Side-chain swaps in a nanobody against a GrpB family protein

The target was a GrpB family protein from Halobacteria: MVGLERGTVELEPYNDEWQRAFETEAERVRSALGDRIVALEHVGSTAIEGLAAKPIIDMLLVVESLPDEQRHRWIDRLEDLDYTFRLNDPVADRLFFAKGPERERTHYLSATERGSDTHVEQRLFRDYLRQHPTEAAAYEQLKRELASRYPDDRDAYTERKSQFVQRILQDAKAEWIDLADGG

The starting nanobody, numbered sequentially rather than by an antibody scheme, was: EVQLVESGGGVVQPGGSLRLSCAASGFTISGYHLYWYRQAAGIERELIASILDDGEIGYVDSVKGRFTISRDNSENTMYLQMNSLRAEDTGLYYCTAFLLNGRLKRGGKRRYWGQGTLVTVSS

Predicted structure:
């Protein structure tokens, strides 16, 4: 098999500096937003030790309430922290932001309510992969294969990746139930 | 003297079209994120469309497919083409410009707001 280079996503080996990059930005966000924050967590692939990933820090900002009439205030607050609100976001229960220029994205931030699907599932996905290194390696390999196989077919890339994510979430939920019953 | 000025508002029948303009003076829109907000009576203003400095465009669901945002840096102007207008589109339309990480000129601001232009969709 030769010639699978085109259209690849550039993954970097796991870098211990990613945790420090999260903590540096988290301090900045906490200092600005104060007690408005319920939780601020490192999520996504850079939060999983040993997992190769795009060097972009995914942040989960959890707030107590995010009703529609308050959205503009949250957008303003995060734009003051140099985030860009991404209006074309298909996920309904979050506000999604990017930080950094297009060719050098440094952070993504999802702002969501306590107990939302985004809140619960981002944590479950991260925690499950942290505790299941074989599945983390399978996810890394899948992303490399999908980027190589479907360089110009984003729909196929997204569908196949989503199927893996949904299986992991199902497994994470089942494991959580078993632990509670055994407990 | 730095300002954004909206124009093109007016009264239109349902199903009609309007084109709003947002002209900048005293600064160049290159490098700015540009946005349209609207405010209906009794409601806080809402973001409805964006065109970022890198050209990325976004819309809220209620206007997607009917409204088109664009920018013309040579005319220093942003536009909002509004088609298939509905009664619920009635409101005061504001443009705003936000400079994220660029060099701020002396006496300039990171964010500018226009004063708004009124759109009335009435049968």
């Amino acid at each position: 098999m030769v010639g699978l280079e085109r259209g690849t996503v550039e993954l970097e080996p796991y870098n211990d500096e990613w945790q420090r990059a999260f903590e540096t930005e988290a301090e900045r966000v906490r200092s600005a937003l104060g007690d408005r924050i319920v939780a601020l967590e490192h999520v996504g692939s850079t939060a999983i030790e040993g997992l190769a990933a795009k060097p972009i820090i995914d942040m989960l900002l959890v707030v107590e309430s995010l009703p529609d009439e308050q959205r503009h205030r949250w957008i303003d607050r995060l734009e003051d922290l140099d985030y860009t609100f991404r209006l074309n976001d298909p996920v309904a229960d979050r506000l999604f932001f990017a930080k950094g220029p297009e060719r050098e994205r440094t952070h993504y931030l999802s702002a969501t309510e306590r107990g939302s699907d985004t809140h619960v599932e981002q944590r479950l996905f991260r925690d499950y992969l942290r505790q299941h290194p074989t599945e983390a390696a399978a996810y890394e390999q899948l992303k490399r294969e999908l980027a190589s196989r479907y360089p110009d077919d984003r729909d196929a890339y997204t569908e196949r990746k989503s199927q893996f994510v949904q299986r992991i979430l199902q497994d994470a939920k089942a494991e959580w139930i078993d632990l509670a019953d055994g407990g | 003297e730095v300002q954004l000025v909206e124009s093109g508002g007016g009264v239109v029948q349902p199903g009609g079209s309007l084109r709003l303009s947002c002209a900048a003076s005293g600064f160049t829109i290159s490098g700015y994120h540009l946005y349209w907000y609207r405010q209906a009576a009794g409601i806080e203003r809402e973001l409805i469309a964006s065109i970022l400095d890198d050209g990325e465009i976004g819309y809220v669901d209620s206007v997607k497919g009917r409204f088109t945002i664009s920018r013309d840096n040579s005319e220093n102007t942003m536009y909002l083409q509004m088609n298939s207008l509905r009664a619920e589109d009635t409101g005061l339309y504001y443009c705003t410009a936000f400079l994220l990480n660029g060099r701020l000129k002396r006496g300039g601001k990171r964010r500018y707001w226009g004063q708004g232009t009124l759109v009335t969709v009435s049968s």

Every structure and outcome here came from computing and comparing predicted interfaces, and none was measured.

1. The first round made E56Y in the binder's CDR2 and R111K in its CDR3. The starting design could not be placed reliably on the target, so neither old residue had known partners. The variant underperformed in silico. Its placement was also uncertain, leaving no contacts to explain the result, and the start remained the running best.

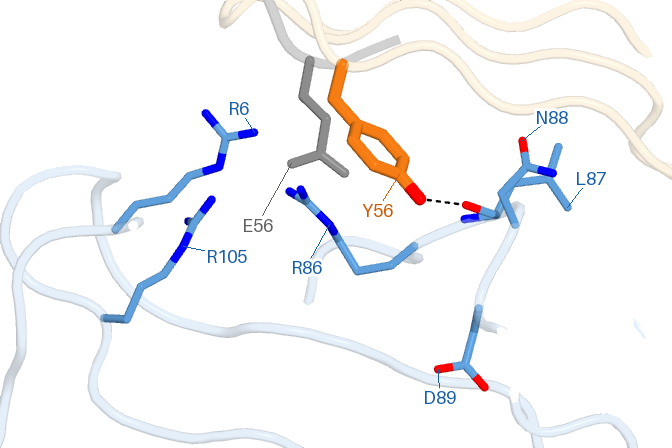
E56Y near target R6, R86 and N88, with the old side chain gray, the new one orange and target residues blue. Only one of the repeated predictions is pictured each time, with dashes for its possible hydrogen bonds; the text follows the consensus of the predictions, so the two can differ.

2. Next came H33N in CDR1 and G102R in CDR3, again with no dependable contacts beforehand. This pair was predicted to bind better and became the running best. A defined complex emerged, with binder N33 grazing target T84 and binder R102 resting against target P101. Either swap might have helped the nanobody settle on these loops.

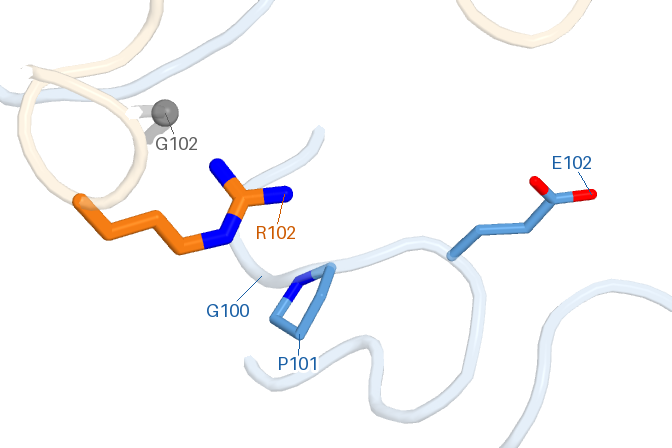
G102R near target G100, P101 and E102, with the old binder laid onto the new pose.

3. D54E in CDR2 was paired with F98E in CDR3. The aspartate had formed salt bridges with target R6 and R86, and the phenylalanine had lain against target E79. Predicted binding was far worse, and both swaps were dropped. No reliable complex remained. A glutamate facing target E79 could have been repelled, and the longer acid at 54 might have fitted the arginines poorly.

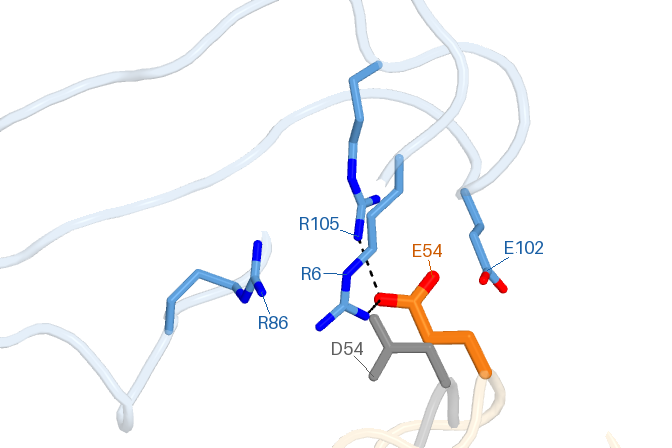
D54E with target R6, R86, E102 and R105.

4. This round combined G58R and R102K. The CDR2 glycine had just brushed target L87 and N88, while the arginine had leaned on target P101. In silico, the variant underperformed the running best by a wide margin. Its position on the target became uncertain, perhaps because a long, charged side chain could not fit where glycine had sat, though the lysine may have contributed.

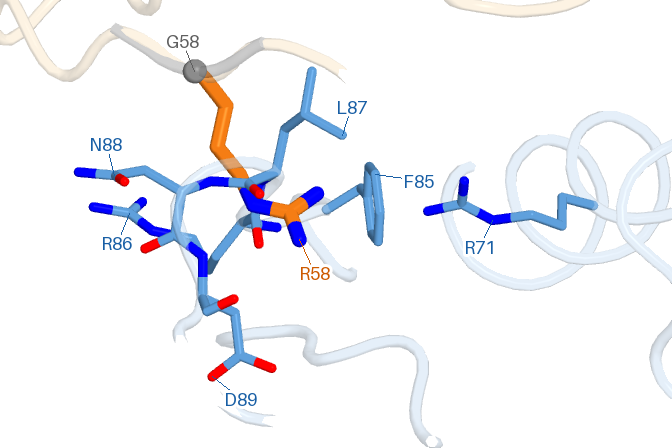
G58R near target R86, L87 and N88, with the variant laid onto the earlier design's pose.

5. D54Q and G58W changed the acid that bridged target R6 and R86 and the glycine beside target L87 and N88. The result was predicted to bind far worse and was set aside. There was no trustworthy arrangement to inspect, but the missing negative charge and the added bulk were both plausible causes.

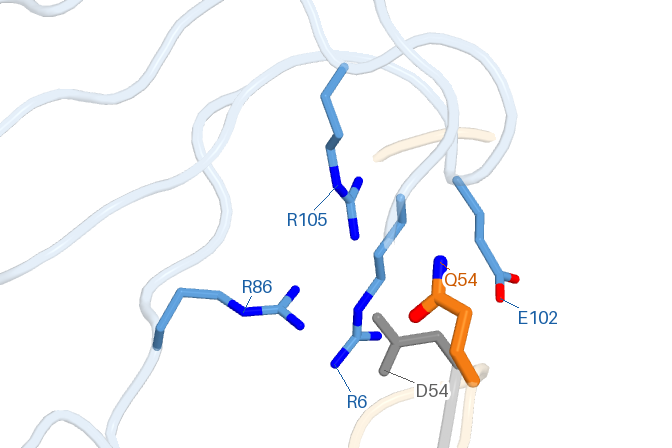
D54Q near target R6 and R86, with the variant superimposed on the earlier design's pose.

6. Two CDR2 neighbors changed in I57A and G58Q. Both had lightly touched target N88, and the glycine also target L87. The pair underperformed in silico, so the running best stood. Once more the binder had no clear placement. Three larger residues had now fared poorly at 58, suggesting limited room, although each had come with a second swap.

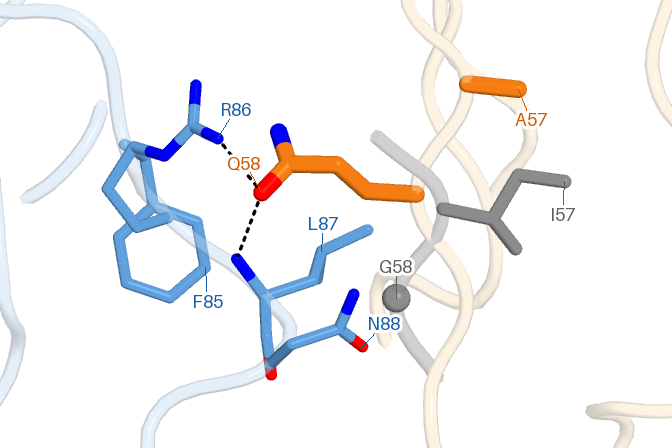
I57A and G58Q beside target F85, R86, L87 and N88.

7. In CDR3, L100P and R111K replaced a leucine lying against target D82 and an arginine salt-bridged to target E79. This variant outperformed the running best in silico, and both swaps were carried forward. The lysine bridged target D76 as well as E79, while the proline only skimmed target D82 and T84. Binder R102 gained a salt bridge to target D82 and a hydrogen bond to the target D80 backbone, though binder R45 lost its backbone bond to target H72. Proline may have shaped the loop to suit this acidic patch. R111K had also appeared in round 1, so it did not guarantee a gain.

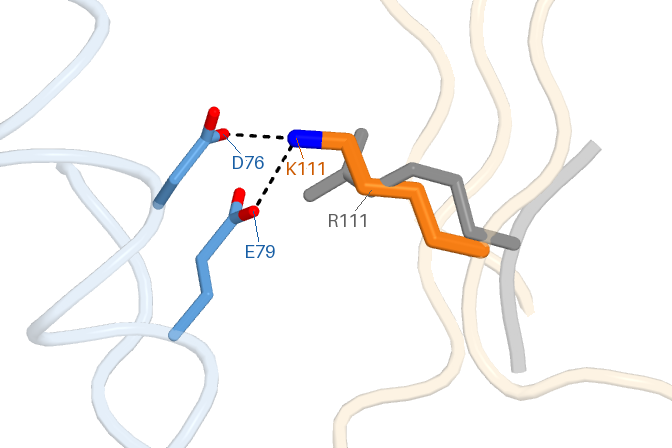
R111K with target D76 and E79.

8. Then came Y35K and E56G. The CDR1 tyrosine had hydrogen-bonded to target E79, and the glutamate had paired with target R6 and R86. Modelled binding was far worse, and neither swap was kept. The complex lost its defined arrangement. Removing an acid from beside two arginines was a likely cost, as was losing the aromatic ring at 35.

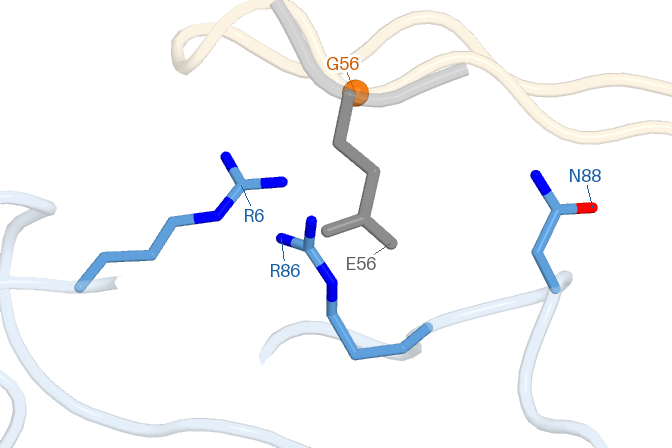
E56G with target R6, R86 and N88.

9. E56D shortened that same glutamate by target R6 and R86, and R103S replaced a CDR3 arginine with no lasting target contact. The design was predicted to bind far better and took over as the running best. The aspartate kept the salt bridge to target R86, gave up the one to R6, and now touched and hydrogen-bonded to target N88. Elsewhere, binder R45 settled against target H72, and binder Y35 lost its bond to target E79. The shorter acid probably matched this target loop more closely, but an indirect effect of the serine could not be excluded.

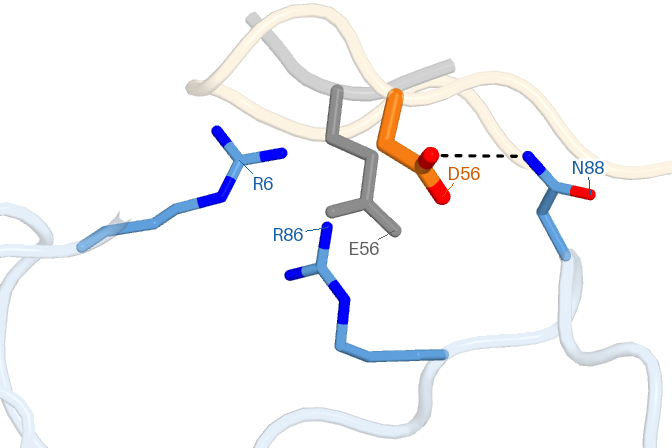
E56D with target R6, R86 and N88.

10. L99Q and R110K both lay in CDR3. The leucine had no regular partner on the target, whereas the arginine had bridged to target D82. In silico the pair outperformed the running best and replaced it. Neither new side chain held a steady target contact. Instead, binder P100 and N101 closed against target D82, with N101 adding a backbone hydrogen bond, while binder R102 let go of it. The benefit seemed to come from a rearranged loop.

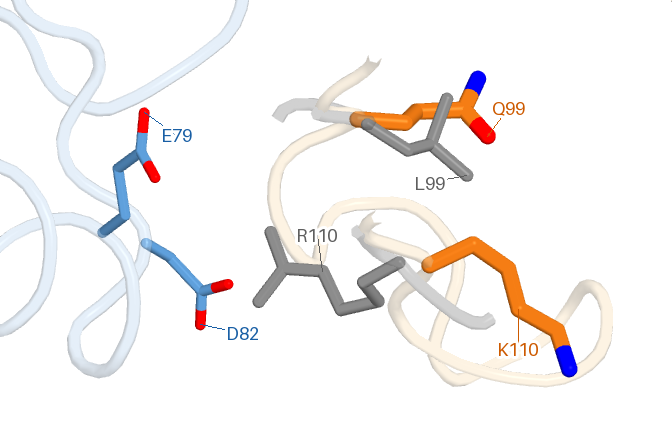
L99Q and R110K with target E79 and D82.

11. L52E and F98V altered two hydrophobic contacts, the CDR2 leucine against target T84 and R86 and the phenylalanine against target E79. The variant underperformed heavily in silico and was discarded. It could not be placed with confidence. An acid near target R86 apparently did not make up for the nonpolar surface removed at the two sites.

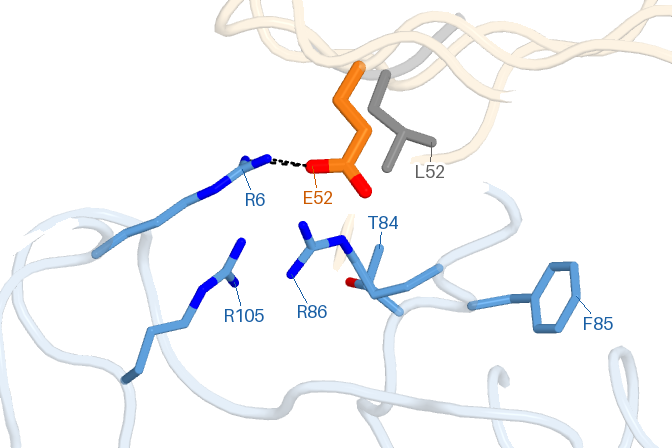
L52E with target T84, F85 and R86.

12. S50Y came with D54N. The CDR2 serine had rested on target L87, and the aspartate had bridged target R86 while sitting near the like-charged target E102. Binding was predicted to be far worse, leaving the running best unchanged. The tyrosine contacted target R86 and L87, hydrogen-bonding to the latter's backbone, and the asparagine bonded to target E102. But the salt bridge at 54 was gone, as were the hydrogen bonds from binder N33 to target T84 and from binder D56 to target N88. The new contacts were presumably worth less than those lost.

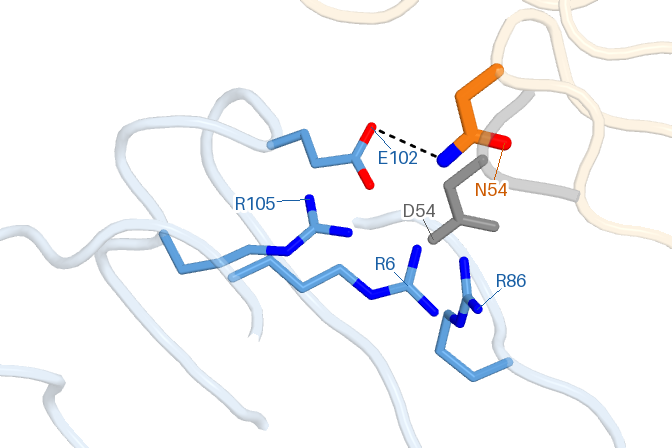
D54N with target R6, R86, E102 and R105.

13. P100L and K110R restored two starting residues. The proline had sat against target D82, and the lysine had no persistent target partner. This combination underperformed markedly in silico and was not retained. Leucine still touched target D82, and arginine gained salt bridges to target D80 and D82 plus a hydrogen bond to the target E79 backbone. Binder N33, however, lost its bond to target T84. The contacts alone hardly explained so large a drop, and loop shape may have mattered more.

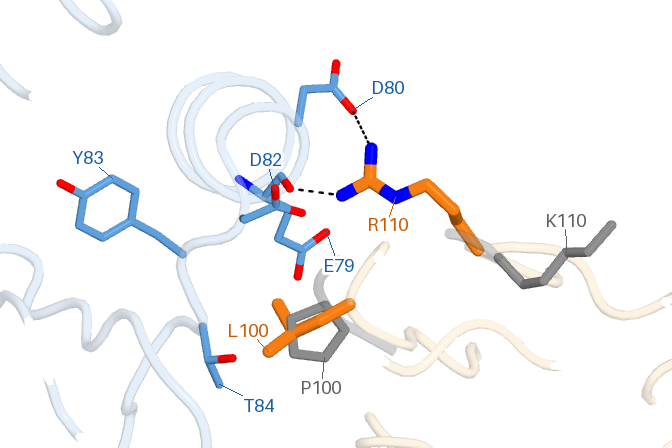
P100L and K110R with target E79, D80 and D82.

14. D56E and F98R changed the aspartate that held target R86 and N88 and the ring beside target E79. The variant was predicted to bind far worse than the running best. The glutamate bridged target R6 and R86 but missed N88, and the arginine bridged target E79 and D80. Meanwhile, binder N33 lost its bond to target T84, and target D82 lost its contact with binder P100 and its bond to binder N101. Extra charge pairs seemed a poor trade for the earlier fit.

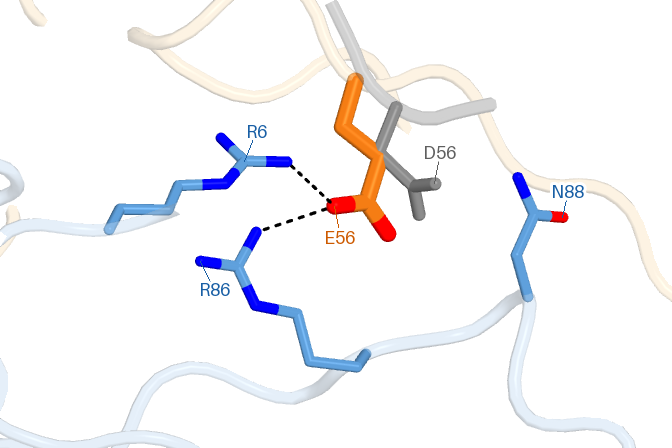
D56E with target R6, R86 and N88.

15. F98I and P100K replaced the residues lying against target E79 and D82, respectively. Computed binding was far worse, and the swaps were dropped. Isoleucine still met target E79, but the new lysine found no stable partner. Binder K109 reached target E79 and D82, while binder N33 and L52 lost contacts with target T84, and binder N101 lost its bond to target D82. Removing the ring, the rigid proline or both probably shifted CDR3.

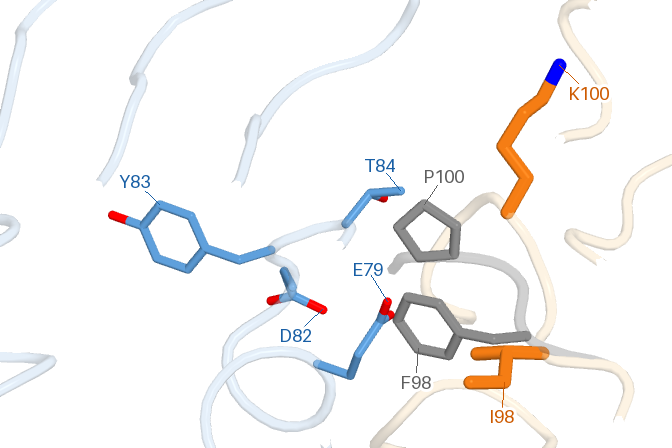
F98I and P100K with target E79, D82 and T84.

16. S50W and D54Y put aromatic rings in place of the serine on target L87 and the aspartate paired with target R86. The design underperformed severely in silico, and the running best held. No dependable complex was predicted. As in round 12, bulk at 50 came with lost charge at 54, and either could have been responsible.

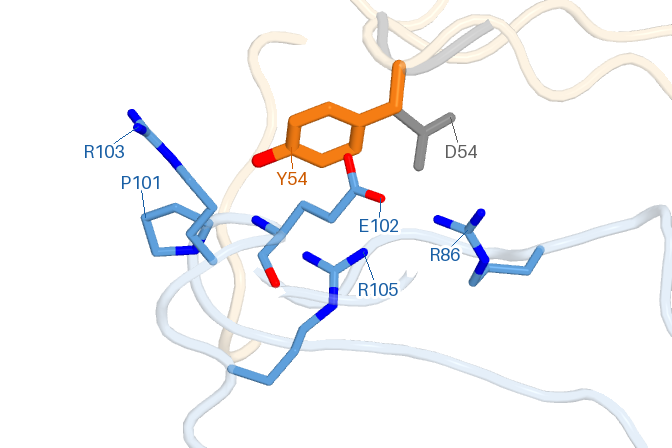
D54Y near target R86, E102 and R105, with the variant laid onto the earlier design's pose.

17. Y35F was combined with D56F. The tyrosine had made glancing contact with target E79, T84 and F85, and the aspartate had engaged target R86 and N88. The pair was predicted to bind far worse and was not kept. Binder F35 only grazed target E79. Binder F56 lay against target R86 and L87 without the aspartate's salt bridge or hydrogen bond, a loss that a new backbone bond from binder Y59 to target N88 apparently could not offset.

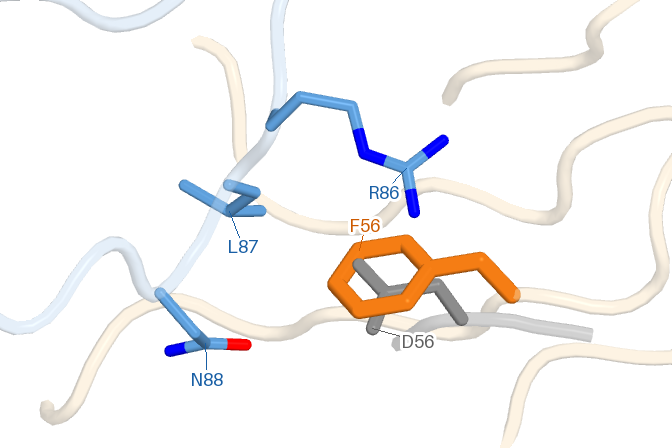
D56F with target R86, L87 and N88.

The overall best was the design from round 10, carrying H33N, E56D, L99Q, L100P, G102R, R103S, R110K and R111K. It had a confidently modelled interface and was predicted to bind far better than the start.

Its sequence was: EVQLVESGGGVVQPGGSLRLSCAASGFTISGYNLYWYRQAAGIERELIASILDDGDIGYVDSVKGRFTISRDNSENTMYLQMNSLRAEDTGLYYCTAFQPNRSLKRGGKKKYWGQGTLVTVSS

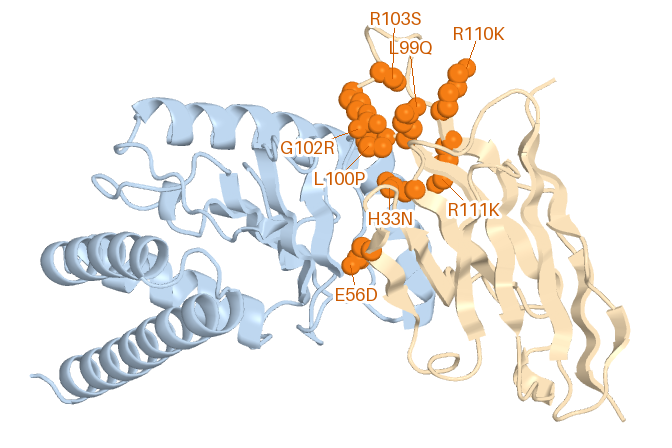
The whole final complex, with the target pale blue, the binder pale orange and side chains that differ from the start as orange spheres.

So what did this target want from a binder? Because swaps always came in pairs, the preferences at single positions remained inferences. Along the target loop from T84 to N88, the predictions favored short polar residues around a leucine: binder N33 bonding to target T84, binder L52 against target T84 and R86, and aspartates at 54 and 56 pairing with target R86, the latter also bonding to target N88. Binder positions 50 and 58 did best when small. The framework contributed too, though it was never varied: binder L47 covered target F85 and L87, binder V60 met target L87, and binder E44 and R45 held target H72, with E44 also bridging target R73.

At the target's acidic patch, the predictions favored binder F98 against target E79, a lysine at 111 bridging target D76 and E79, and a proline at 100 beside binder N101, whose backbone bonded to target D82. They disfavored designs that enlarged binder 50 or 58, replaced either aspartate, or gave up Y35, L52, F98 or P100. They also disfavored adding salt bridges at the expense of the close fit around target T84, D82 and N88.